# Side-chain swaps in a nanobody against a Hahella acetyltransferase

The target is the histone acetyltransferase HPA2/related acetyltransferase from Hahella.

Target sequence: MREDADVRFIPLKTNQLSEAFAAYKAGLYTSIDTAFGWDEDYQTQRFHRSYAVEDLYWIFRADNRVGLICYRLLEDALHLHLALIFKEAQRQGLGSQVMEQLRRLTQDNNRPVTLSSFKSNPDAVRFYQRHGYRITGEDAHFFELTRDCNQRD

Starting nanobody, numbered sequentially along the chain: QVQLQESGGGLVQPGGSLRLSCAASGFTFKYMTMSWVRQAPGEGREWVSSIRTYSDSTYYDDSVKGRFTIARDNVKNTLYLLMDSLKSDDTAVYYCTTERSAATDAPGYTVWGQGTQVTVSS

Structure prediction before any mutation:
Amino acid sequence: MREDADVRFIPLKTNQLSEAFAAYKAGLYTSIDTAFGWDEDYQTQRFHRSYAVEDLYWIFRADNRVGLICYRLLEDALHLHLALIFKEAQRQGLGSQVMEQLRRLTQDNNRPVTLSSFKSNPDAVRFYQRHGYRITGEDAHFFELTRDCNQRD
Amino acid sequence: QVQLQESGGGLVQPGGSLRLSCAASGFTFKYMTMSWVRQAPGEGREWVSSIRTYSDSTYYDDSVKGRFTIARDNVKNTLYLLMDSLKSDDTAVYYCTTERSAATDAPGYTVWGQGTQVTVSS
């Protein structure tokens, strides 16, 4: 392949929820196990509490499934709950392509994109700021970030 | 700091009712899934109910369906659990929780309140 296609978000089917959780676990098991210890029943329930199937999408590049994304178009914003790039696909510019696809999804409906990021992860904050996000709120551990729909630069 | 404070627990007879409240501060309540989790003496923590604050979708463990109602007030940043037809098996410390996560691959964590005791007398 000479050049990768832009990423596409393909809606999850209800019968793919177990497969989505398996992908989520594959991507986050080590981090979660290190921080808390992995409890399978708890983490399964947490996943289903946190991410509704109607808000879940596979991320594809060409014919390859490369990630899982959870977002919702609300009346006042597109809110991004989760963007997970699979480990074998990381460090290939896919994060920037995901941000560009989110921009395209909100361009015709004039909604901003909102998300949360850890204050303790300055690399992630800088990544979002490079993609036009600004800090619009905070609590003890998180920044809230917004990319306005009218920003072209 | 993100804080969750439960209240409304107490001693009640079987068949009775209680209303638990959870005041939330320090985060954006309207994008969250809020949950009630309980722990009986000598037992592990058991998920009871969840609500998506942005869509009013509600979810219940089978053991409480039809008896418990989860609700929220996004203006007051408050989560509720209305408990009817209480049984001795419902005796537990009830915690409100939420999952704070970054949008990226970074691990999130669960925010827990301090809990409120519900005791259903036999």
């Amino acid at each position: 392949m000479r050049e990768d296609a832009d990423v596409r978000f393909i809606p999850l089917k209800t019968n793919q929820l177990s497969e989505a959780f398996a992908a989520y676990k594959a991507g986050l098991y080590t981090s979660i196990d290190t921080a808390f210890g992995w409890d399978e029943d708890y983490q399964t329930q947490r996943f289903h509490r946190s991410y509704a199937v109607e808000d879940l999408y596979w991320i594809f590049r060409a014919d390859n499934r490369v990630g899982l994304i959870c977002y919702r178009l609300l009346e006042d914003a597109l809110h991004l709950h989760l963007a997970l790039i699979f480990k074998e696909a990381q460090r290939q510019g896919l994060g920037s392509q995901v941000m560009e696809q989110l921009r395209r999804l909100t361009q015709d409906n004039n909604r901003p994109v909102t998300l949360s990021s850890f204050k303790s992860n300055p690399d992630a904050v800088r990544f979002y700021q490079r993609h036009g996000y600004r800090i619009t709120g905070e609590d003890a551990h998180f920044f809230e970030l917004t990319r306005d729909c009218n920003q072209r630069d | 700091q993100v804080q969750l404070q439960e209240s409304g627990g107490g001693l009640v007879q079987p068949g009775g009712s209680l209303r638990l409240s959870c005041a939330a501060s320090g985060f954006t309540f309207k994008y969250m899934t809020m949950s009630w989790v309980r722990q009986a003496p000598g037992e592990g923590r058991e998920w009871v109910s969840s609500i998506r604050t942005y869509s009013d979708s509600t979810y219940y463990d089978d053991s409480v369906k039809g008896r418990f109602t989860i609700a929220r007030d996004n203006v007051k940043n408050t989560l509720y659990l209305l408990m009817d037809s209480l049984k001795s098996d419902d005796t537990a410390v009830y915690y409100c929780t939420t999952e704070r996560s970054a949008a990226t691959d970074a691990p999130g964590y669960t925010v827990w309140g301090q809990g409120t005791q519900v005791t259903v007398s036999s």

Structures and changes in binding alike are computed predictions, not laboratory measurements.

## R100P and D105Q

The first design makes two CDR3 swaps, R100P and D105Q, and its predicted affinity is far lower than that of its parent, the starting nanobody. There, Arg100 forms salt bridges with target Asp139 and Glu144 and rests against Phe142, while binder Asp105 only grazes the target. Proline removes the positive charge and constrains the backbone, but without a reliable model of the new complex, neither swap can be singled out.

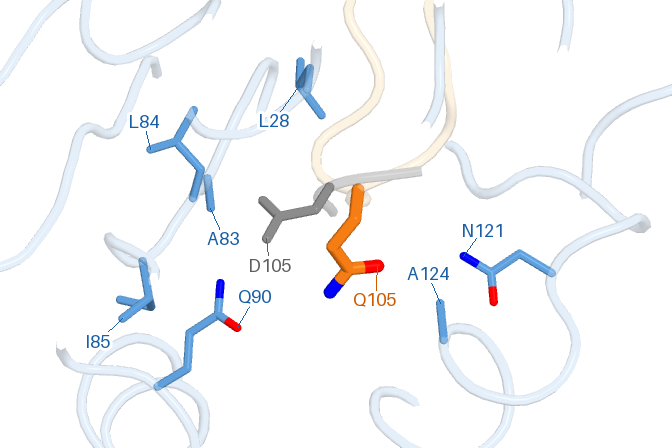
D105Q near target Leu28, Ala83, Leu84, Ile85 and Gln90, with the old side chain gray, the new one orange and target residues blue. Dashes in these pictures mark polar contacts in a single prediction; some don't hold up in repeat predictions, and the text doesn't count them.

## Y31F and G108P

Combining Y31F in CDR1 with G108P in CDR3 leaves predicted affinity about the same, and the parent stays. Binder Phe31 keeps the tyrosine's contacts with target Leu74 and His79, adding Ala77, Thr114 and a backbone hydrogen bond to Arg72. Binder Pro108 meets target Ile32. Meanwhile, binder Glu99 loses its salt bridges to target Arg46 and Arg49, and binder Ser101 shifts its hydrogen bond from target Arg46 to the His81 backbone. Gains and losses may cancel.

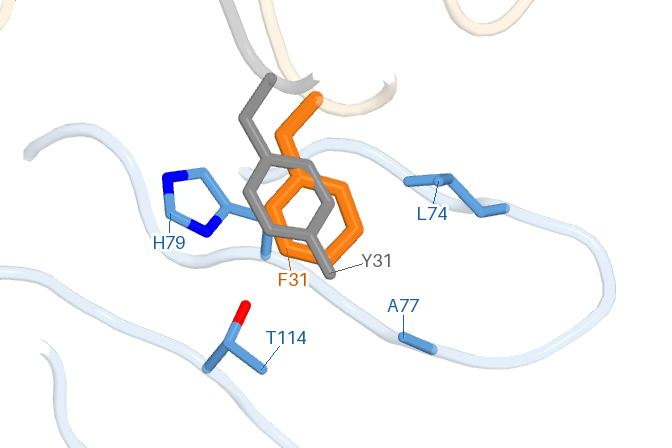
Y31F beside target Leu74, Ala77, His79 and Thr114.

## S35E and A102L

With S35E in CDR1 and A102L in CDR3, the modelled interaction gets much weaker. In the parent, Ser35 lies at the edge of target Arg49, and Ala102 sits against target Phe118. Leucine may be too bulky here, but this design cannot be placed on the target with confidence, and the glutamate could also be responsible.

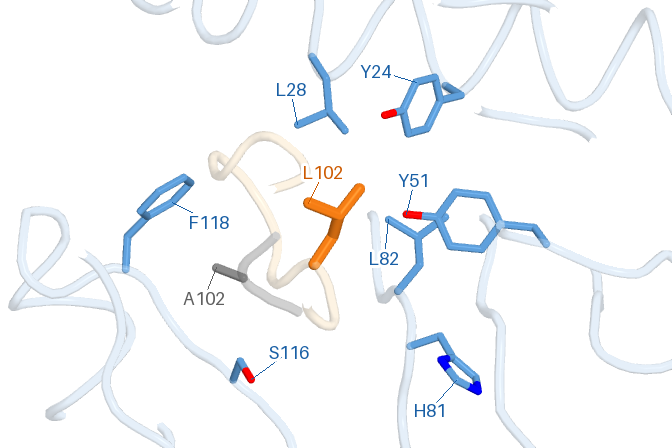
A102L among target Tyr24, His81, Leu82 and Phe118.

## T104I

The CDR3 swap T104I is expected neither to help nor to hurt, and is not kept. Binder Thr104 contacts target Tyr128. Isoleucine retains that contact, adds a backbone hydrogen bond to the same residue and reaches target Phe127. Extra hydrophobic surface against these rings apparently brings little benefit.

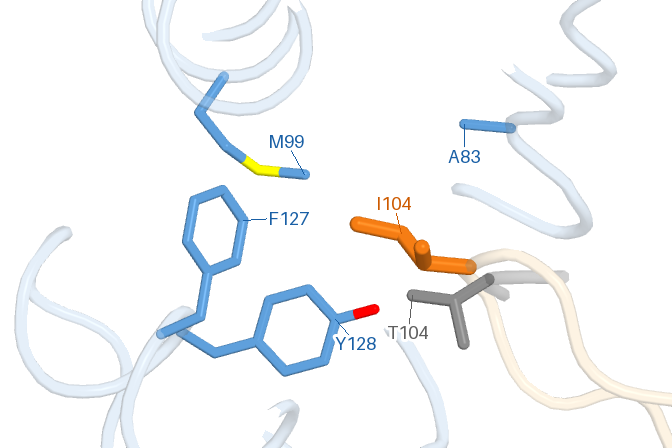
T104I with target Ala83, Met99, Phe127 and Tyr128.

## T33V and P107I

Predicted affinity is higher with T33V in CDR1 and P107I in CDR3, and this design becomes the parent. Binder residue 33 makes only marginal contact either way. Binder Pro107 skims target Ser31, whereas Ile107 lies against target Phe36 and Phe118, suitable partners for a branched hydrocarbon. Nearby, binder Thr104 gains target Ala124 and binder Ala106 gains target Tyr24, although binder Ser101 loses its hydrogen bond to target Arg46. The contacts suggest a larger role for Ile107, but neither swap is tested alone.

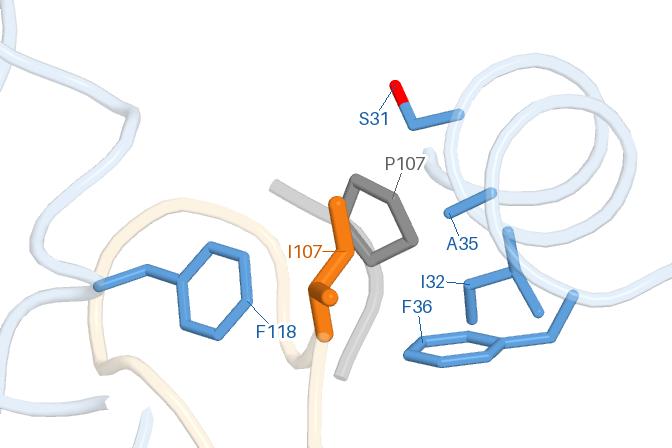
P107I near target Ser31, Ile32, Phe36 and Phe118.

## A106G

A106G, in CDR3, makes the modelled interaction stronger and is carried forward. Glycine gives up the alanine's packing against target Tyr24 but keeps the backbone hydrogen bond to target Arg46. Around it, binder Ser101 regains its bond to that arginine, binder Ala103 reaches target Leu115, and binder Ile107 trades target Phe36 for Leu28. A smaller, more flexible residue plausibly lets the whole loop settle better.

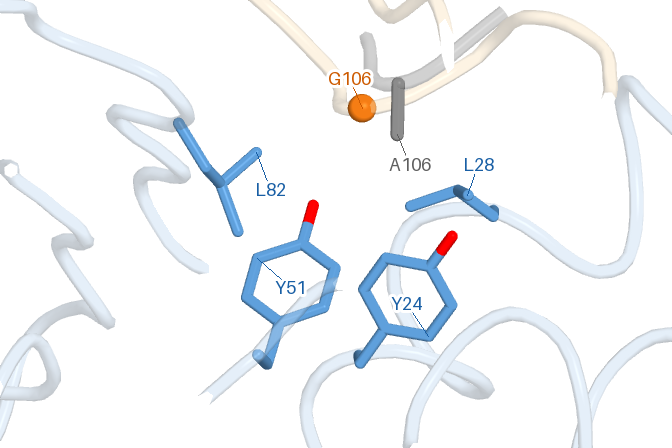
A106G alongside target Tyr24, Leu28, Tyr51 and Leu82.

## S57K

After S57K in CDR2, predicted affinity is essentially unchanged, so the parent is retained. Binder Ser57 has no consistent target contact, and lysine only brushes target Glu54. The charges are complementary, but no salt bridge appears, perhaps because the position is too peripheral.

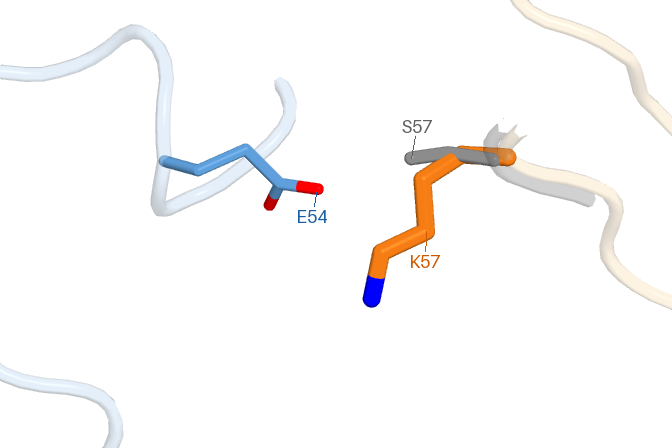
S57K and target Glu54.

## E99Q and A103W

Together, the CDR3 swaps E99Q and A103W are expected to hurt severely. The parent's Glu99 pairs with target Arg46 and Arg49. Its Ala103 nestles against target Leu80 and Leu115 and makes backbone-to-backbone hydrogen bonds with Ala83 and Ser116. Glutamine lacks the charge, and tryptophan probably cannot fit where the two backbones come so close. No dependable bound structure emerges to separate these explanations.

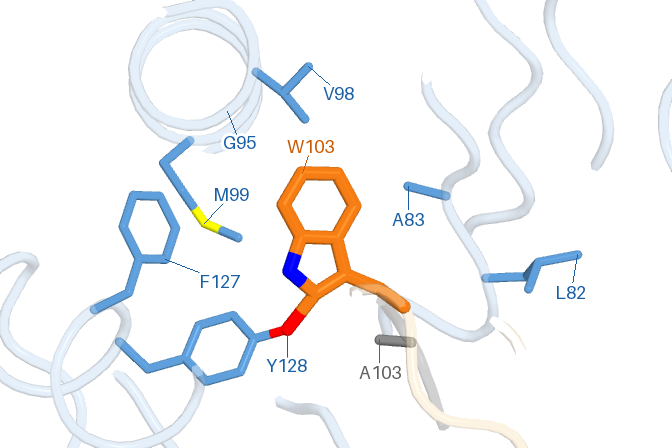
A103W amid target Leu82, Ala83, Met99, Phe127 and Tyr128.

## S101P

Predicted affinity is much lower with S101P in CDR3. Binder Ser101 hydrogen-bonds to target Arg46, whereas proline leans on target His81. Losing that bond is unlikely to be the whole cause, since the T33V and P107I design improves without it. Here the neighbouring binder Arg100 also loses its hydrogen bonds to target Arg46 and Ser116, suggesting that the rigid ring distorts this stretch of the loop.

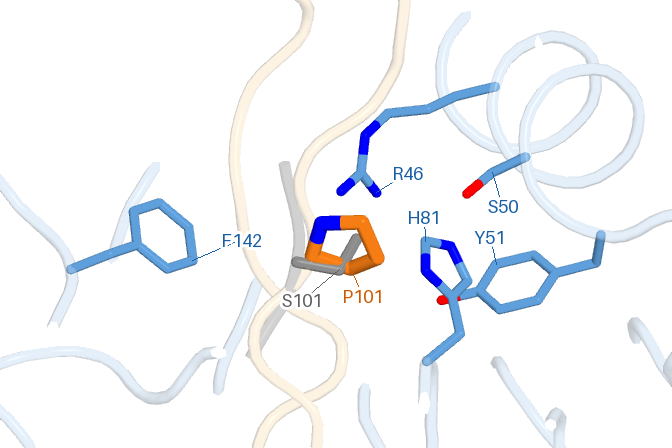
S101P next to target Arg46, Tyr51 and His81.

## R100L

The single CDR3 swap R100L makes the modelled interaction far weaker. Leucine preserves the contact with target Phe142 and the backbone hydrogen bond to Arg46, but cannot replace the arginine's salt bridges to target Asp139 and Glu144 or its hydrogen bond to Ser116. Binder Val2, Gly106 and Ile107 lose contacts too. This acidic patch appears to need a positive, hydrogen-bonding group as well as packing.

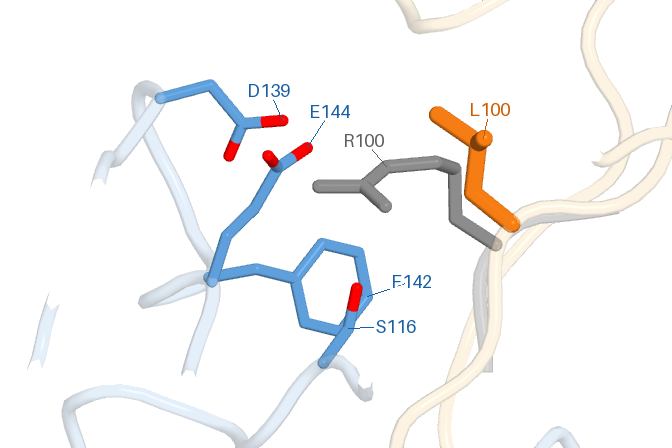
R100L facing target Ser116, Asp139, Phe142 and Glu144.

## S101R

S101R, in CDR3, is expected to hurt greatly. In place of the serine's bond to target Arg46, arginine hydrogen-bonds to target Tyr24 and Tyr51 and presses against Tyr24, His81 and Leu82. However, it brings a positive charge close to target Arg46. Binder Arg100 loses its backbone bond to that residue, and binder Glu99 loses its salt bridge to target Arg49. Repulsion and crowding probably outweigh the new contacts and, as with proline, disturb the neighbours.

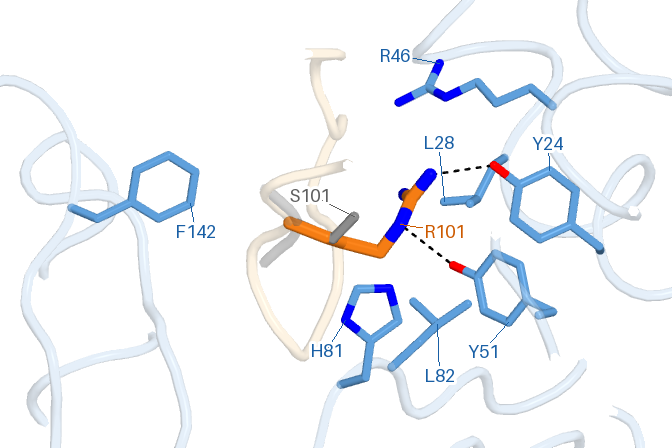
S101R among target Tyr24, Arg46, Tyr51, His81 and Leu82.

## T97Y and G108D

A design carrying T97Y and G108D in CDR3 has far lower predicted affinity. Binder residue 97 hardly meets the target before or after the swap. Binder Asp108 turns the glycine's faint contact with target Arg46 into a salt bridge. Despite some other gains, existing bridges disappear, from binder Arg52 to target Asp55 and from binder Glu99 to target Arg49. Either larger side chain might shift the binder, and the contacts do not settle which.

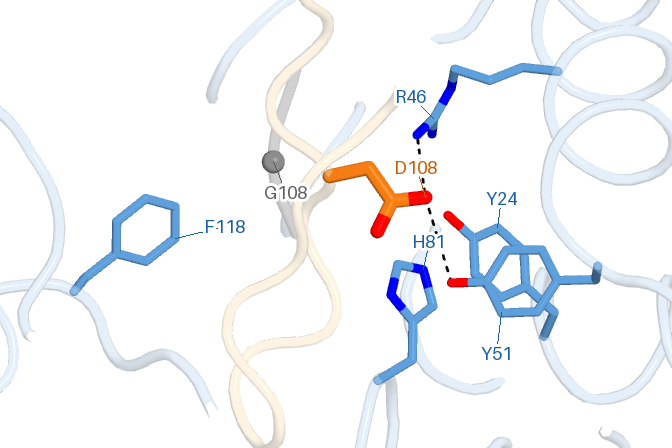
G108D with target Tyr24, Arg46 and Phe118.

## Y109T

The modelled interaction gets weaker with Y109T in CDR3. The ring of binder Tyr109 lies against target His141 and Phe142, while the shorter threonine scarcely reaches target Phe142 and Arg46. Binder Glu99, Ser101 and Ala103 also lose contacts, although binder Thr104 gains target Tyr128. A broad aromatic side chain seems better suited to covering the target's rings.

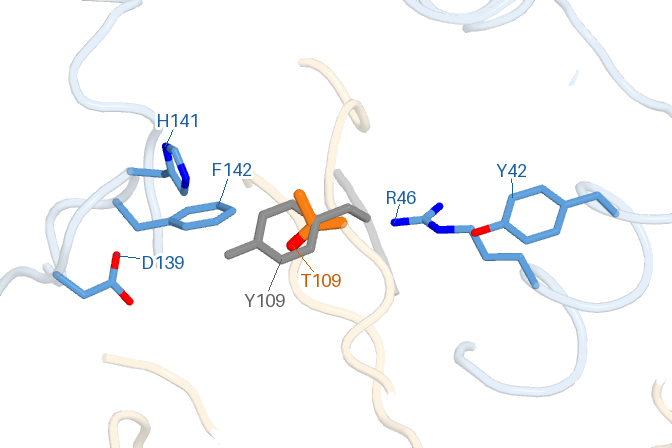
Y109T beside target Arg46, His141 and Phe142.

## V33I and T104N

V33I in CDR1 and T104N in CDR3 are jointly expected to help, and both pass into the new parent. Longer by one carbon, binder Ile33 rests on target Arg72, which valine only grazes. Binder Asn104 makes just light contacts, giving up the threonine's packing against target Ala124 and hydrogen bonds to Tyr128. Better filling at position 33 is a plausible reason for the gain, but the swaps are not separated, and the contacts show no clear advantage for asparagine.

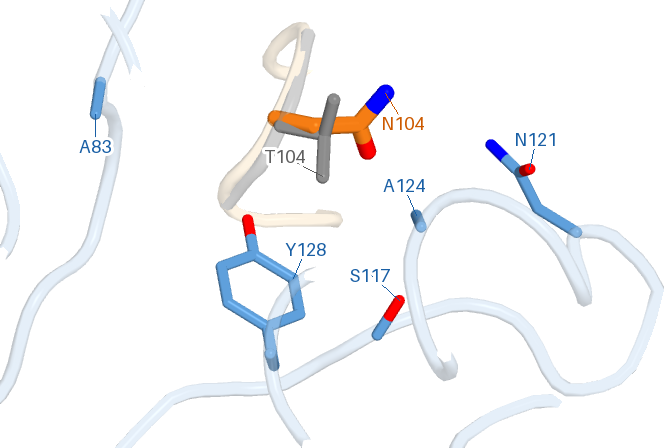
T104N near target Ala83, Asn121, Ala124 and Tyr128.

## R100Q and T110D

With R100Q and T110D in CDR3, predicted affinity is much lower. Binder Gln100 hydrogen-bonds to target Asp139 and still touches Phe142, but lacks the salt bridges to Asp139 and Glu144. Binder Asp110 keeps the threonine's hydrogen bond to target Tyr42 and forms salt bridges with Arg46 and Arg49, while binder Glu99 turns from target Arg49 to Arg72. The R100L result suggests that losing the arginine could explain the drop, though Asp110 may contribute.

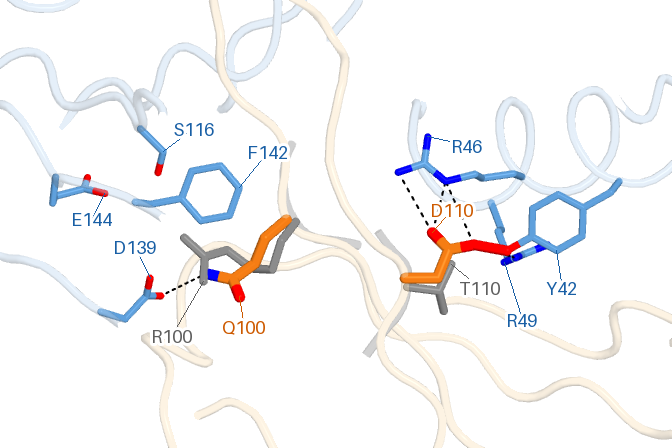
R100Q and T110D with target Tyr42, Arg46, Arg49, Asp139 and Glu144.

## The best design and what the predictions favor

The best design differs from the start by T33I, T104N, A106G and P107I. Its predicted affinity is far higher, and its interface is modelled with confidence.

Final sequence: QVQLQESGGGLVQPGGSLRLSCAASGFTFKYMIMSWVRQAPGEGREWVSSIRTYSDSTYYDDSVKGRFTIARDNVKNTLYLLMDSLKSDDTAVYYCTTERSAANDGIGYTVWGQGTQVTVSS

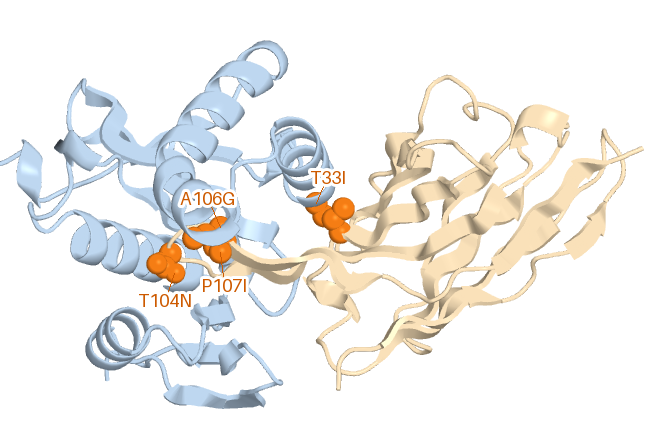
The whole final complex, with the target pale blue, the binder pale orange and the side chains that differ from the start as orange spheres.

The predictions favor a binder whose CDR3 carries most of the interface. The clearest preference is for arginine at binder position 100, facing target Asp139 and Glu144. Single swaps also support a small serine at 101, glycine at 106 and an aromatic tyrosine at 109, the last against target His141 and Phe142.

Paired swaps give less certain support to binder Glu99 opposite target Arg46 and Arg49, and to small alanines at binder positions 102 and 103. They also favor binder Ile107 against target Leu28, Ile32 and Phe118, and binder Ile33 against target Arg72. Outside CDR3, the model places binder Tyr31 against target Leu74 and His79, and matches binder Lys30, Arg52 and Tyr54, which are never varied, with the target's acidic Asp76, Glu54 and Asp55. Binder positions 57 and 104 appear more tolerant.

The predictions argue against replacing binder Arg100, placing proline or arginine at 101, shortening Tyr109 to threonine and, more tentatively, adding bulk at 102 or 103. New salt bridges or hydrogen bonds are no guarantee of higher predicted affinity: the favored swaps are modest changes in size and flexibility that leave the central charge pairs intact.